# Nanobody substitutions against a YjgF-like protein

Target, a YjgF-like protein: MVQSNTIISTTEAPSAIGPYSQAIKTGHGLIFISGCIPLDPITMKVVGSNGDVAAQTAQCLANLKSVLAASGATVESVVKTTVFIKDMESFGTINEVYAKTFTDHKPARSCVEVSRLPKDVLVEIEAIATVV

Starting nanobody (numbered sequentially, not by an antibody scheme): QVQLQESGGGLVQAGGSLRLSCAVSGSISSIAGVGWYRQAPGKQREFVASIIREGAAKYRDSVKGRFTISRDNAKNTVYLQMNSLKPEDTAVYYCNAILDGGFSPSDDDGYWGQGTQVTVSS

Structure prediction before any mutation:
């Protein structure tokens, strides 16, 4: 009996810049997606580095969608998100952008304010998805 | 803290090849990757290629299949092999550090090499 996890890797999302995978898909169809920060997947520079939290949230969600696609999944496959934010005063703006991706399908969610995120970004989004 | 130095530029005929080097020194553990950019006179600096410490490479569409980025971890050097060169590849080529997650975007913008001239004659 072979039970193995699949390492998910795509050039359509930011490459891993440390000891992690973009996602891991288990043999049972659970997909654990590393926190997406708002990096441009080609240049690896922060989008919206002038403090544009809406642009940063949009890029996080674009990166998440690319990893989902590489996993054989879609936005509708997502069952949990965790949204890490720098400033709770931005919660409304982040929600407006988030709702454009999670419109009818709304996964379980935690949102927490944190002291600091990698690359001093304003938002990071991780997800758990399942396929069939 | 991080220093980058390009070398390997020069004059070459169209169709020819050059290999650029970006030697990295200083706080090397903070380097997640290196990007190559180029700037022709009167034009904005543009992305050419990048490579991450774990080996993933990305390319500008106009250079895919002609340019190859690679790294030698023992020498802390990143190479840009440029084949099938065209006059439109003429530019000053710069390397730029991609720093790890503990650094801000303004830190990334602070670590460029001095540039190396590539001139492709027709």
């Amino acid at each position: 009996m072979v039970q193995s996890n699949t390492i998910i890797s795509t050039t359509e999302a930011p490459s891993a810049i440390g000891p992690y995978s973009q996602a891991i898909k288990t043999g049972h169809g659970l997909i654990f997606i590393s926190g997406c920060i708002p990096l441009d997947p080609i240049t690896m520079k922060v989008v919206g580095s002038n403090g544009d939290v809406a642009a940063q949230t949009a890029q996080c969600l674009a990166n998440l969608k690319s990893v989902l696609a590489a996993s054989g999944a879609t936005v509708e496959s997502v069952v949990k998100t965790t949204v890490f934010i720098k400033d709770m005063e931005s919660f409304g703006t982040i929600n407006e952008v988030y709702a454009k991706t999670f419109t009818d399908h709304k996964p379980a969610r935690s949102c927490v304010e944190v002291s600091r995120l990698p690359k001093d970004v304003l938002v990071e989004i991780e997800a758990i998805a399942t396929v069939v | 803290q991080v220093q980058l130095q390009e070398s390997g530029g020069g004059l070459v005929q169209a169709g020819g090849s050059l290999r650029l080097s970006c030697a990295v020194s200083g706080s090397i553990s903070s380097i997640a990757g290196v990007g190559w950019y180029r700037q022709a006179p009167g034009k904005q600096r543009e992305f050419v290629a990048s490579i991450i410490r774990e080996g993933a490479a990305k390319y500008r569409d106009s250079v895919k299949g002609r340019f190859t980025i690679s790294r030698d971890n023992a020498k802390n050097t990143v190479y840009l092999q440029m084949n099938s060169l065209k006059p439109e590849d003429t530019a000053v080529y710069y390397c730029n550090a991609i720093l790890d997650g503990g650094f801000s975007p303004s830190d990334d913008d602070g670590y460029w090499g001095q540039g190396t001239q590539v001139t492709v004659s027709s």

Every structure and outcome here is a computed view of the interface, and none is a laboratory measurement.

## Round 1: G33L

G33L gives a much worse predicted binder. G33, in the nanobody's CDR1, has no consistent contact with the target, and with leucine there the complex cannot be modelled reliably. The added bulk may not fit this binding arrangement, but no lost contact explains the result. The starting sequence remains the parent.

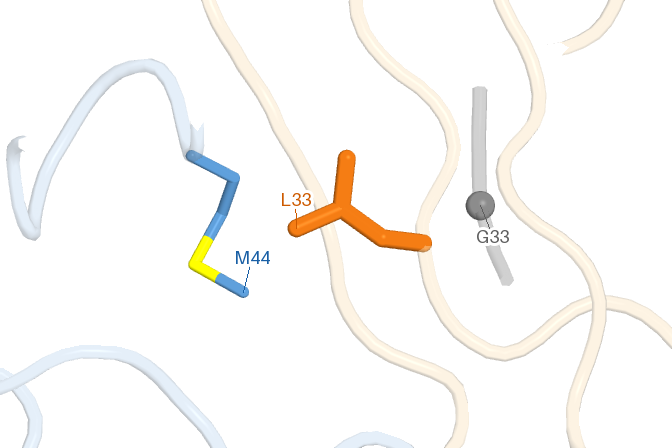
G33L near target M44, with the old residue in gray, the new one in orange and the target in blue. Throughout, dashed lines are the polar contacts of just the one model drawn; the text goes by what most predictions agree on, which may be fewer bonds.

## Round 2: S50G/L99G/S104D

With S50G/L99G/S104D in place, predicted binding is far weaker than for the parent sequence. In the parent, CDR2's S50 grazes target I42, while in CDR3 the L99 backbone hydrogen-bonds to target K119 and S104 rests against target D120. The variant finds no convincing placement. An aspartate beside D120 could be repelled, and the glycines could loosen the loops, but these effects cannot be separated.

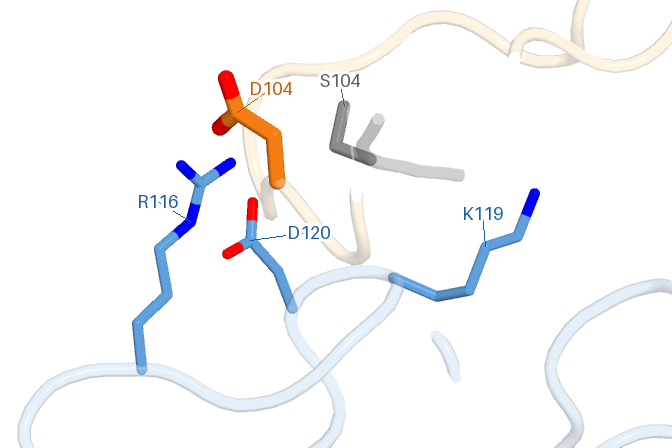
S104D laid onto the parent's pose, with target R116, K119 and D120.

## Round 3: I52R

The predicted effect of I52R is strongly unfavorable. I52 in CDR2 makes a hydrophobic contact with target I17, and the arginine variant has no dependable docking position. In this arrangement, a long charged side chain is probably a poor partner for that isoleucine.

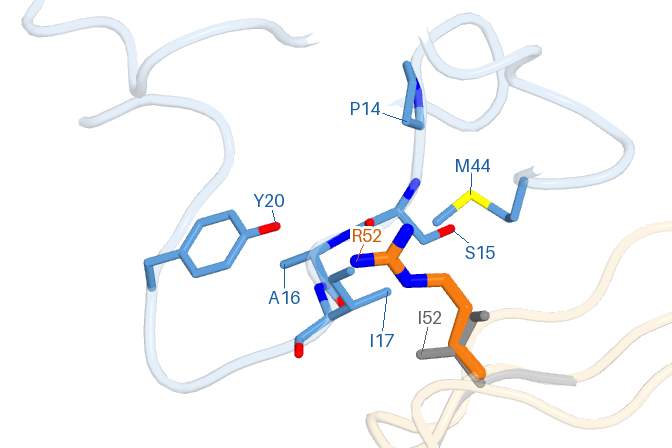
I52R laid onto the parent's pose, near target S15, I17 and Y20.

## Round 4: K58F

K58F makes a far worse binder in the prediction. K58 in CDR2 lies against target T11 and hydrogen-bonds to the backbone of target P41. Phenylalanine cannot donate that bond, and losing it with nothing to compensate may be why the modelled complex becomes uncertain.

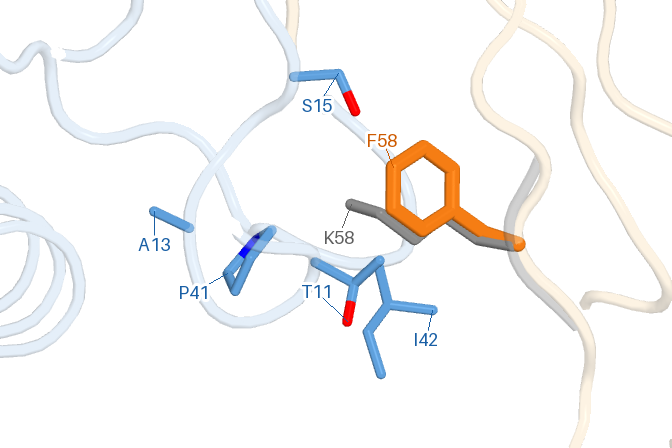
K58F laid onto the parent's pose, near target T11, P41 and I42.

## Round 5: A97E

With A97E, binding is expected to be much weaker than for the parent sequence. A97, at the base of CDR3, only brushes target K45, and the variant cannot be placed with confidence. A nearby lysine does not guarantee a salt bridge, and the contacts leave the size of this loss unexplained.

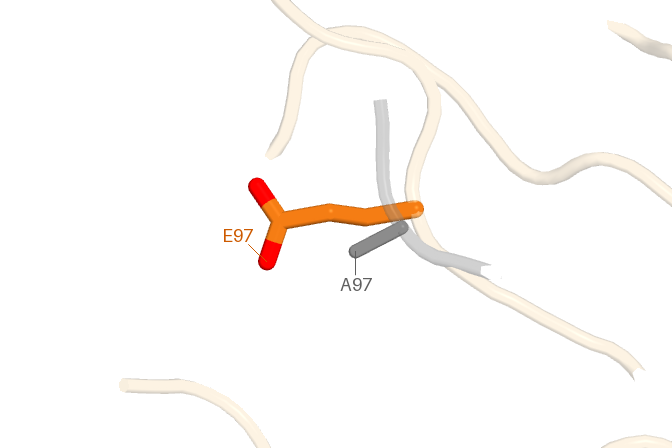
A97E, with no target residue close enough to be drawn.

## Round 6: L99V/S104Q/P105N

The computed effect of L99V/S104Q/P105N is highly unfavorable. The parent's CDR3 bonds to target K119 through the L99 backbone, sets S104 against target D120 and nestles P105 against target V46 and S49. No clear binding mode emerges for the variant. Losing proline's rigid, nonpolar ring may matter, though any of the three substitutions could be responsible.

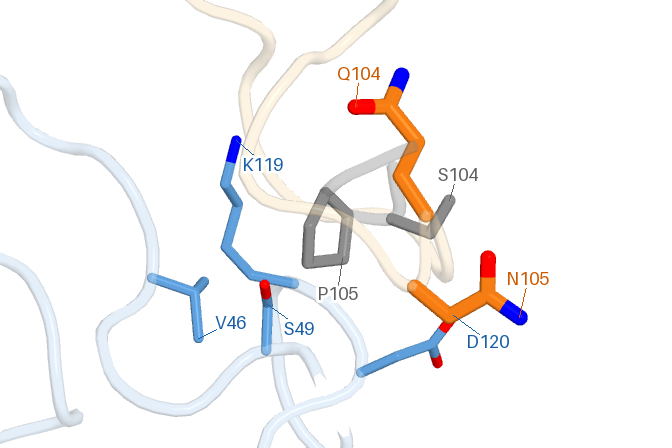
P105N and S104Q laid onto the parent's pose, with target V46, S49, K119 and D120.

## Round 7: I52L/K58Y/G101D

I52L/K58Y/G101D yields a much poorer predicted binder. In the parent, I52 meets target I17, K58 engages target T11 and P41, and G101 in CDR3 pairs backbone to backbone with target K119. The variant's position is unresolved. Losing the lysine's hydrogen bond may contribute, as in round 4, but it is not isolated here. The parent is still the starting sequence.

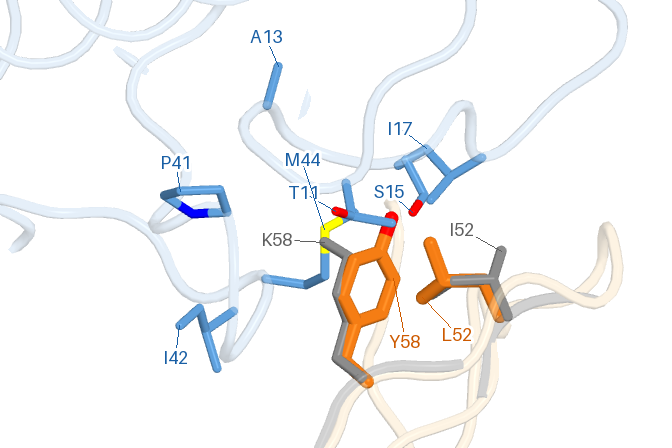
K58Y and I52L laid onto the parent's pose, near target T11, I17, P41 and I42.

## Round 8: G101Y

With G101Y in place, predicted binding is stronger than for the parent sequence. The tyrosine keeps glycine's backbone hydrogen bond with target K119, packs against target I17, Y20, I37, P118 and K119, and hydrogen-bonds to Y20. The gain plausibly comes from covering a largely hydrophobic patch with a ring that also carries a polar tip.

Elsewhere, binder E54 now touches target I17 and bonds to the target's G18 backbone, and binder K58 gains a bond to the target's T11 backbone. G101Y is carried forward.

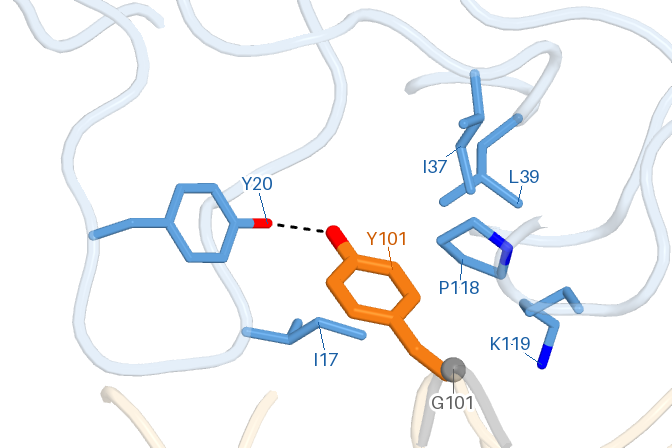
G101Y with target I17, Y20, I37, L39, P118 and K119.

## Round 9: G33L/I52R/K58F

The predicted effect of G33L/I52R/K58F is favorable. The nanobody shifts on the target, and L33 rests on target T43 and M44, where glycine had no lasting contact. R52 trades isoleucine's packing against target S15 and I17 for T11, P14 and S15, and hydrogen-bonds to the target backbone at T11, A13 and P41. Binder K58 makes those bonds in the parent, whereas F58 simply leans on target I42.

Binder A56, I98 and D100 gain contacts with target T11, K45 and I17, respectively. Binder A32 and E54 let go of I17, and E54 loses its bond to target G18.

Each substitution is strongly unfavorable alone in the starting sequence. Together, arginine apparently takes over the lysine's job, while phenylalanine vacates that polar site. Y101 is also present now and may be needed for the rearrangement. All three substitutions join the parent.

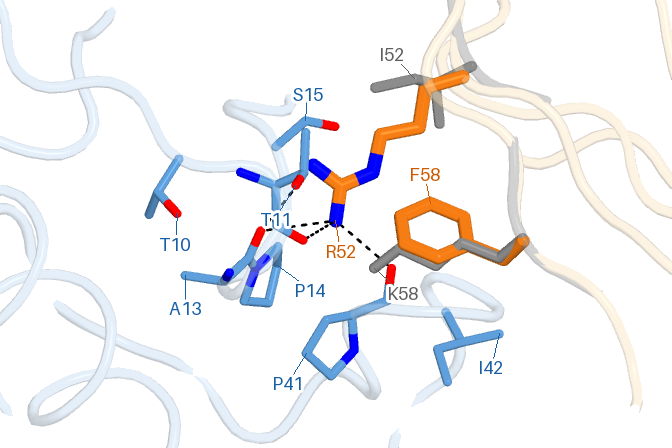
I52R and K58F, with the old binder laid onto the new pose, near target T11, A13, P41 and I42.

## Round 10: F103L

F103L brings essentially no change in predicted binding. Neither side chain at this CDR3 position keeps in touch with the target, which probably explains the tolerance, although the backbone of binder S104 loses its bond to target K119. The parent keeps F103.

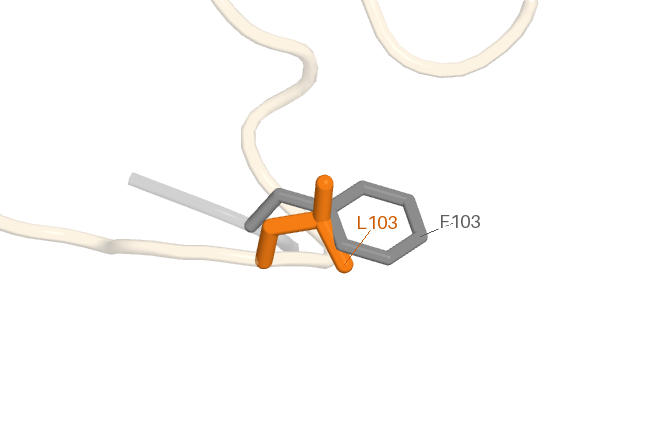
F103L, with no target residue near enough to be shown.

## Round 11: L33H/R52L/P105F

With L33H/R52L/P105F, modelled binding is far weaker than for the parent sequence. The parent uses L33 to cover target T43 and M44, R52 to bond to target T11, A13 and P41, and the P105 backbone to pair with that of target K119. The variant has no trustworthy pose. Leucine cannot replace arginine's hydrogen bonds, making R52L a likely contributor, but the other substitutions may hurt too.

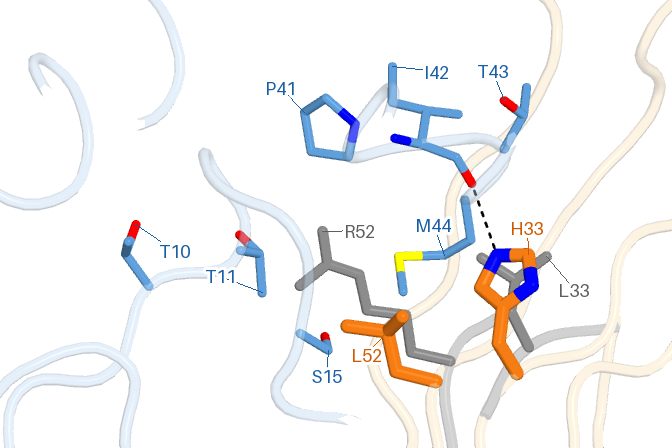
R52L and L33H near target T11, P41, T43 and M44.

## Round 12: R52H

The computed effect of R52H is strongly unfavorable. Histidine makes only a hydrogen bond to target S15, giving up arginine's packing and its bonds to the target backbone at T11, A13 and P41. Binder I98 also loses target K45, and binder S104 loses its bond to target K119. Histidine seems to lack the reach and the array of donors needed to bridge those carbonyls.

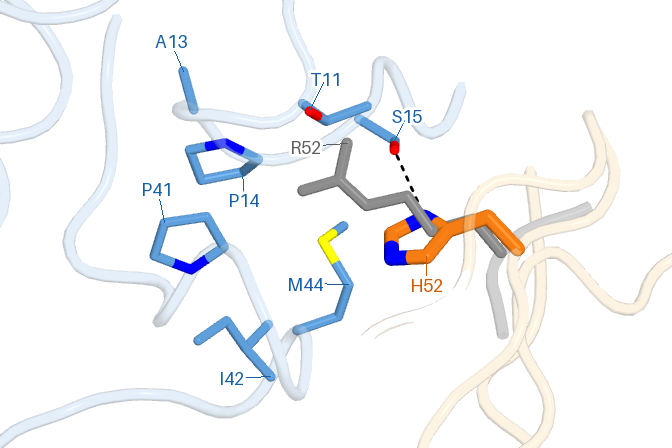
R52H near target T11, A13, S15 and P41.

## Round 13: Y101L/S106N/D109Y

Y101L/S106N/D109Y gives a worse predicted binder. In the shifted pose, Y101 pairs its backbone with target I17 and packs against target I17 and P118. Leucine keeps the I17 interactions but swaps P118 for K119. Further along CDR3, S106 skims target R116, K119 and D120, and D109 forms a salt bridge with target K45. Neither replacement holds a steady contact.

The backbone bonds from binder S104 and P105 to target K119 also disappear. Those and the salt bridge are plausible costs, though no single substitution can be blamed.

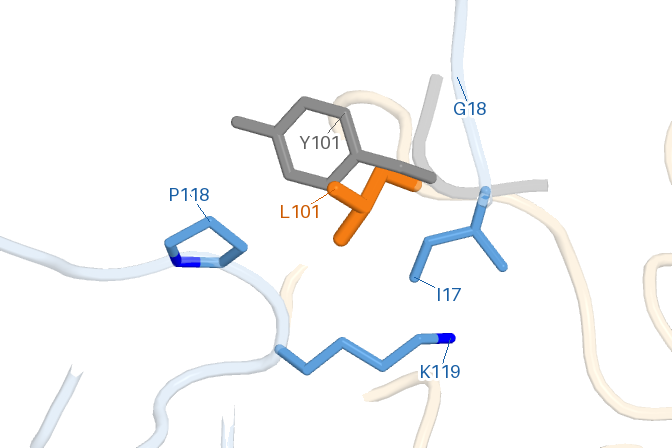
Y101L with target I17, G18, P118 and K119.

## Round 14: I98Y

With I98Y in place, binding is predicted to be much weaker than for the parent sequence. I98 in CDR3 sits against target M44 and K45, and the tyrosine variant does not dock convincingly. A compact aliphatic group suits methionine and the hydrocarbon stem of lysine, while a large ring may crowd them. The parent is unchanged.

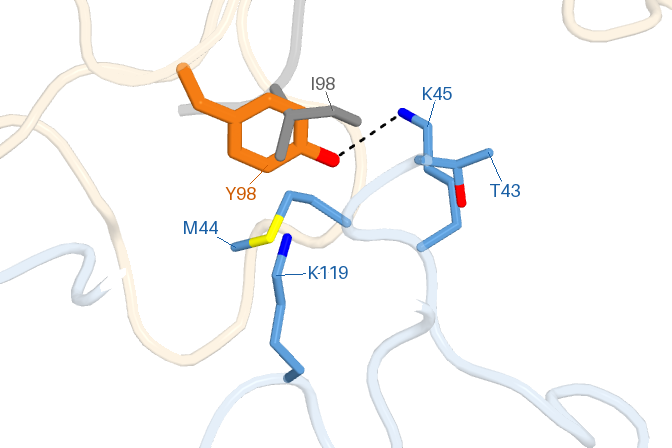
I98Y with target T43, M44, K45 and K119.

## Round 15: G102D

The predicted effect of G102D is favorable. G102 in CDR3 makes only glancing contact with target I17, and aspartate just reaches target I17 and P19. These contacts do not explain the improvement, though replacing a flexible glycine might steady the loop. G102D is kept.

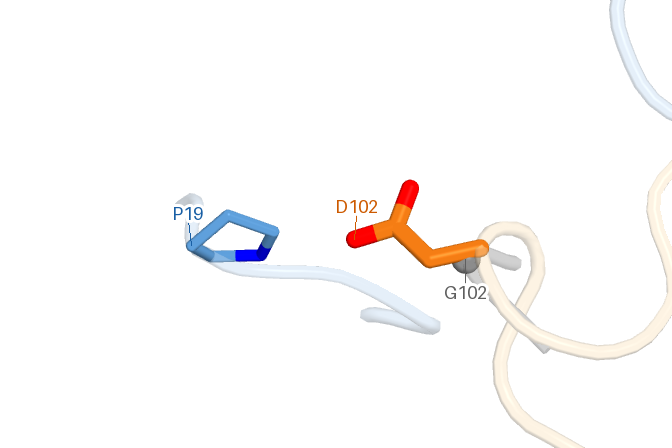
G102D beside target P19.

## The final design and what the target favors

The best design overall carries G33L/I52R/K58F/G101Y/G102D. It is predicted to bind far better than the starting nanobody, with a confidently modelled interface.

Final sequence: QVQLQESGGGLVQAGGSLRLSCAVSGSISSIALVGWYRQAPGKQREFVASIRREGAAFYRDSVKGRFTISRDNAKNTVYLQMNSLKPEDTAVYYCNAILDYDFSPSDDDGYWGQGTQVTVSS

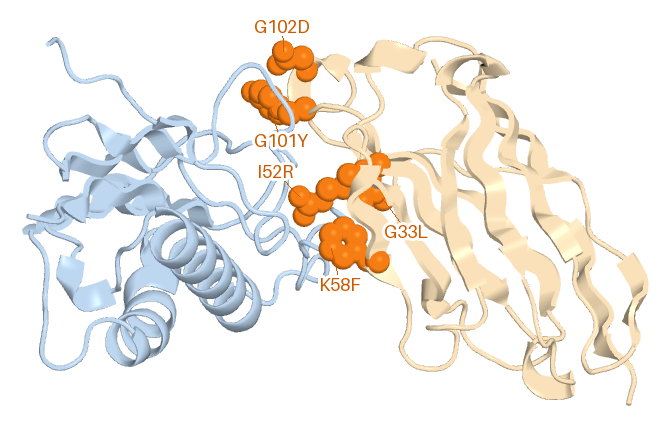
The final complex, with the target in pale blue, the binder in pale orange and the side chains that differ from the start as orange spheres.

The predictions favor a binder that ties several target loops together. The target backbone at T11, A13 and P41 calls for a long hydrogen-bond donor, supplied here by binder R52. Target I42, T43 and M44 suit hydrophobic partners, namely binder L33, F47, F58 and I98. Target K45 takes an acidic partner in binder D109, supported by a hydrogen bond from N96 and packing from Y37.

In CDR3, the predictions favor tyrosine at 101 against target I17 and P118, aspartate at 102, and a loop shape that presents the S104 and P105 backbone to target K119. Binder position 103 tolerates leucine.

On the binder, they argue against shortening R52, placing a bulky ring at 98 or putting glutamate at 97 and, less directly, against giving up D109 or P105. Positions 33, 52 and 58 are best treated as a set: avoid removing the donor to the target backbone unless another residue can take its place.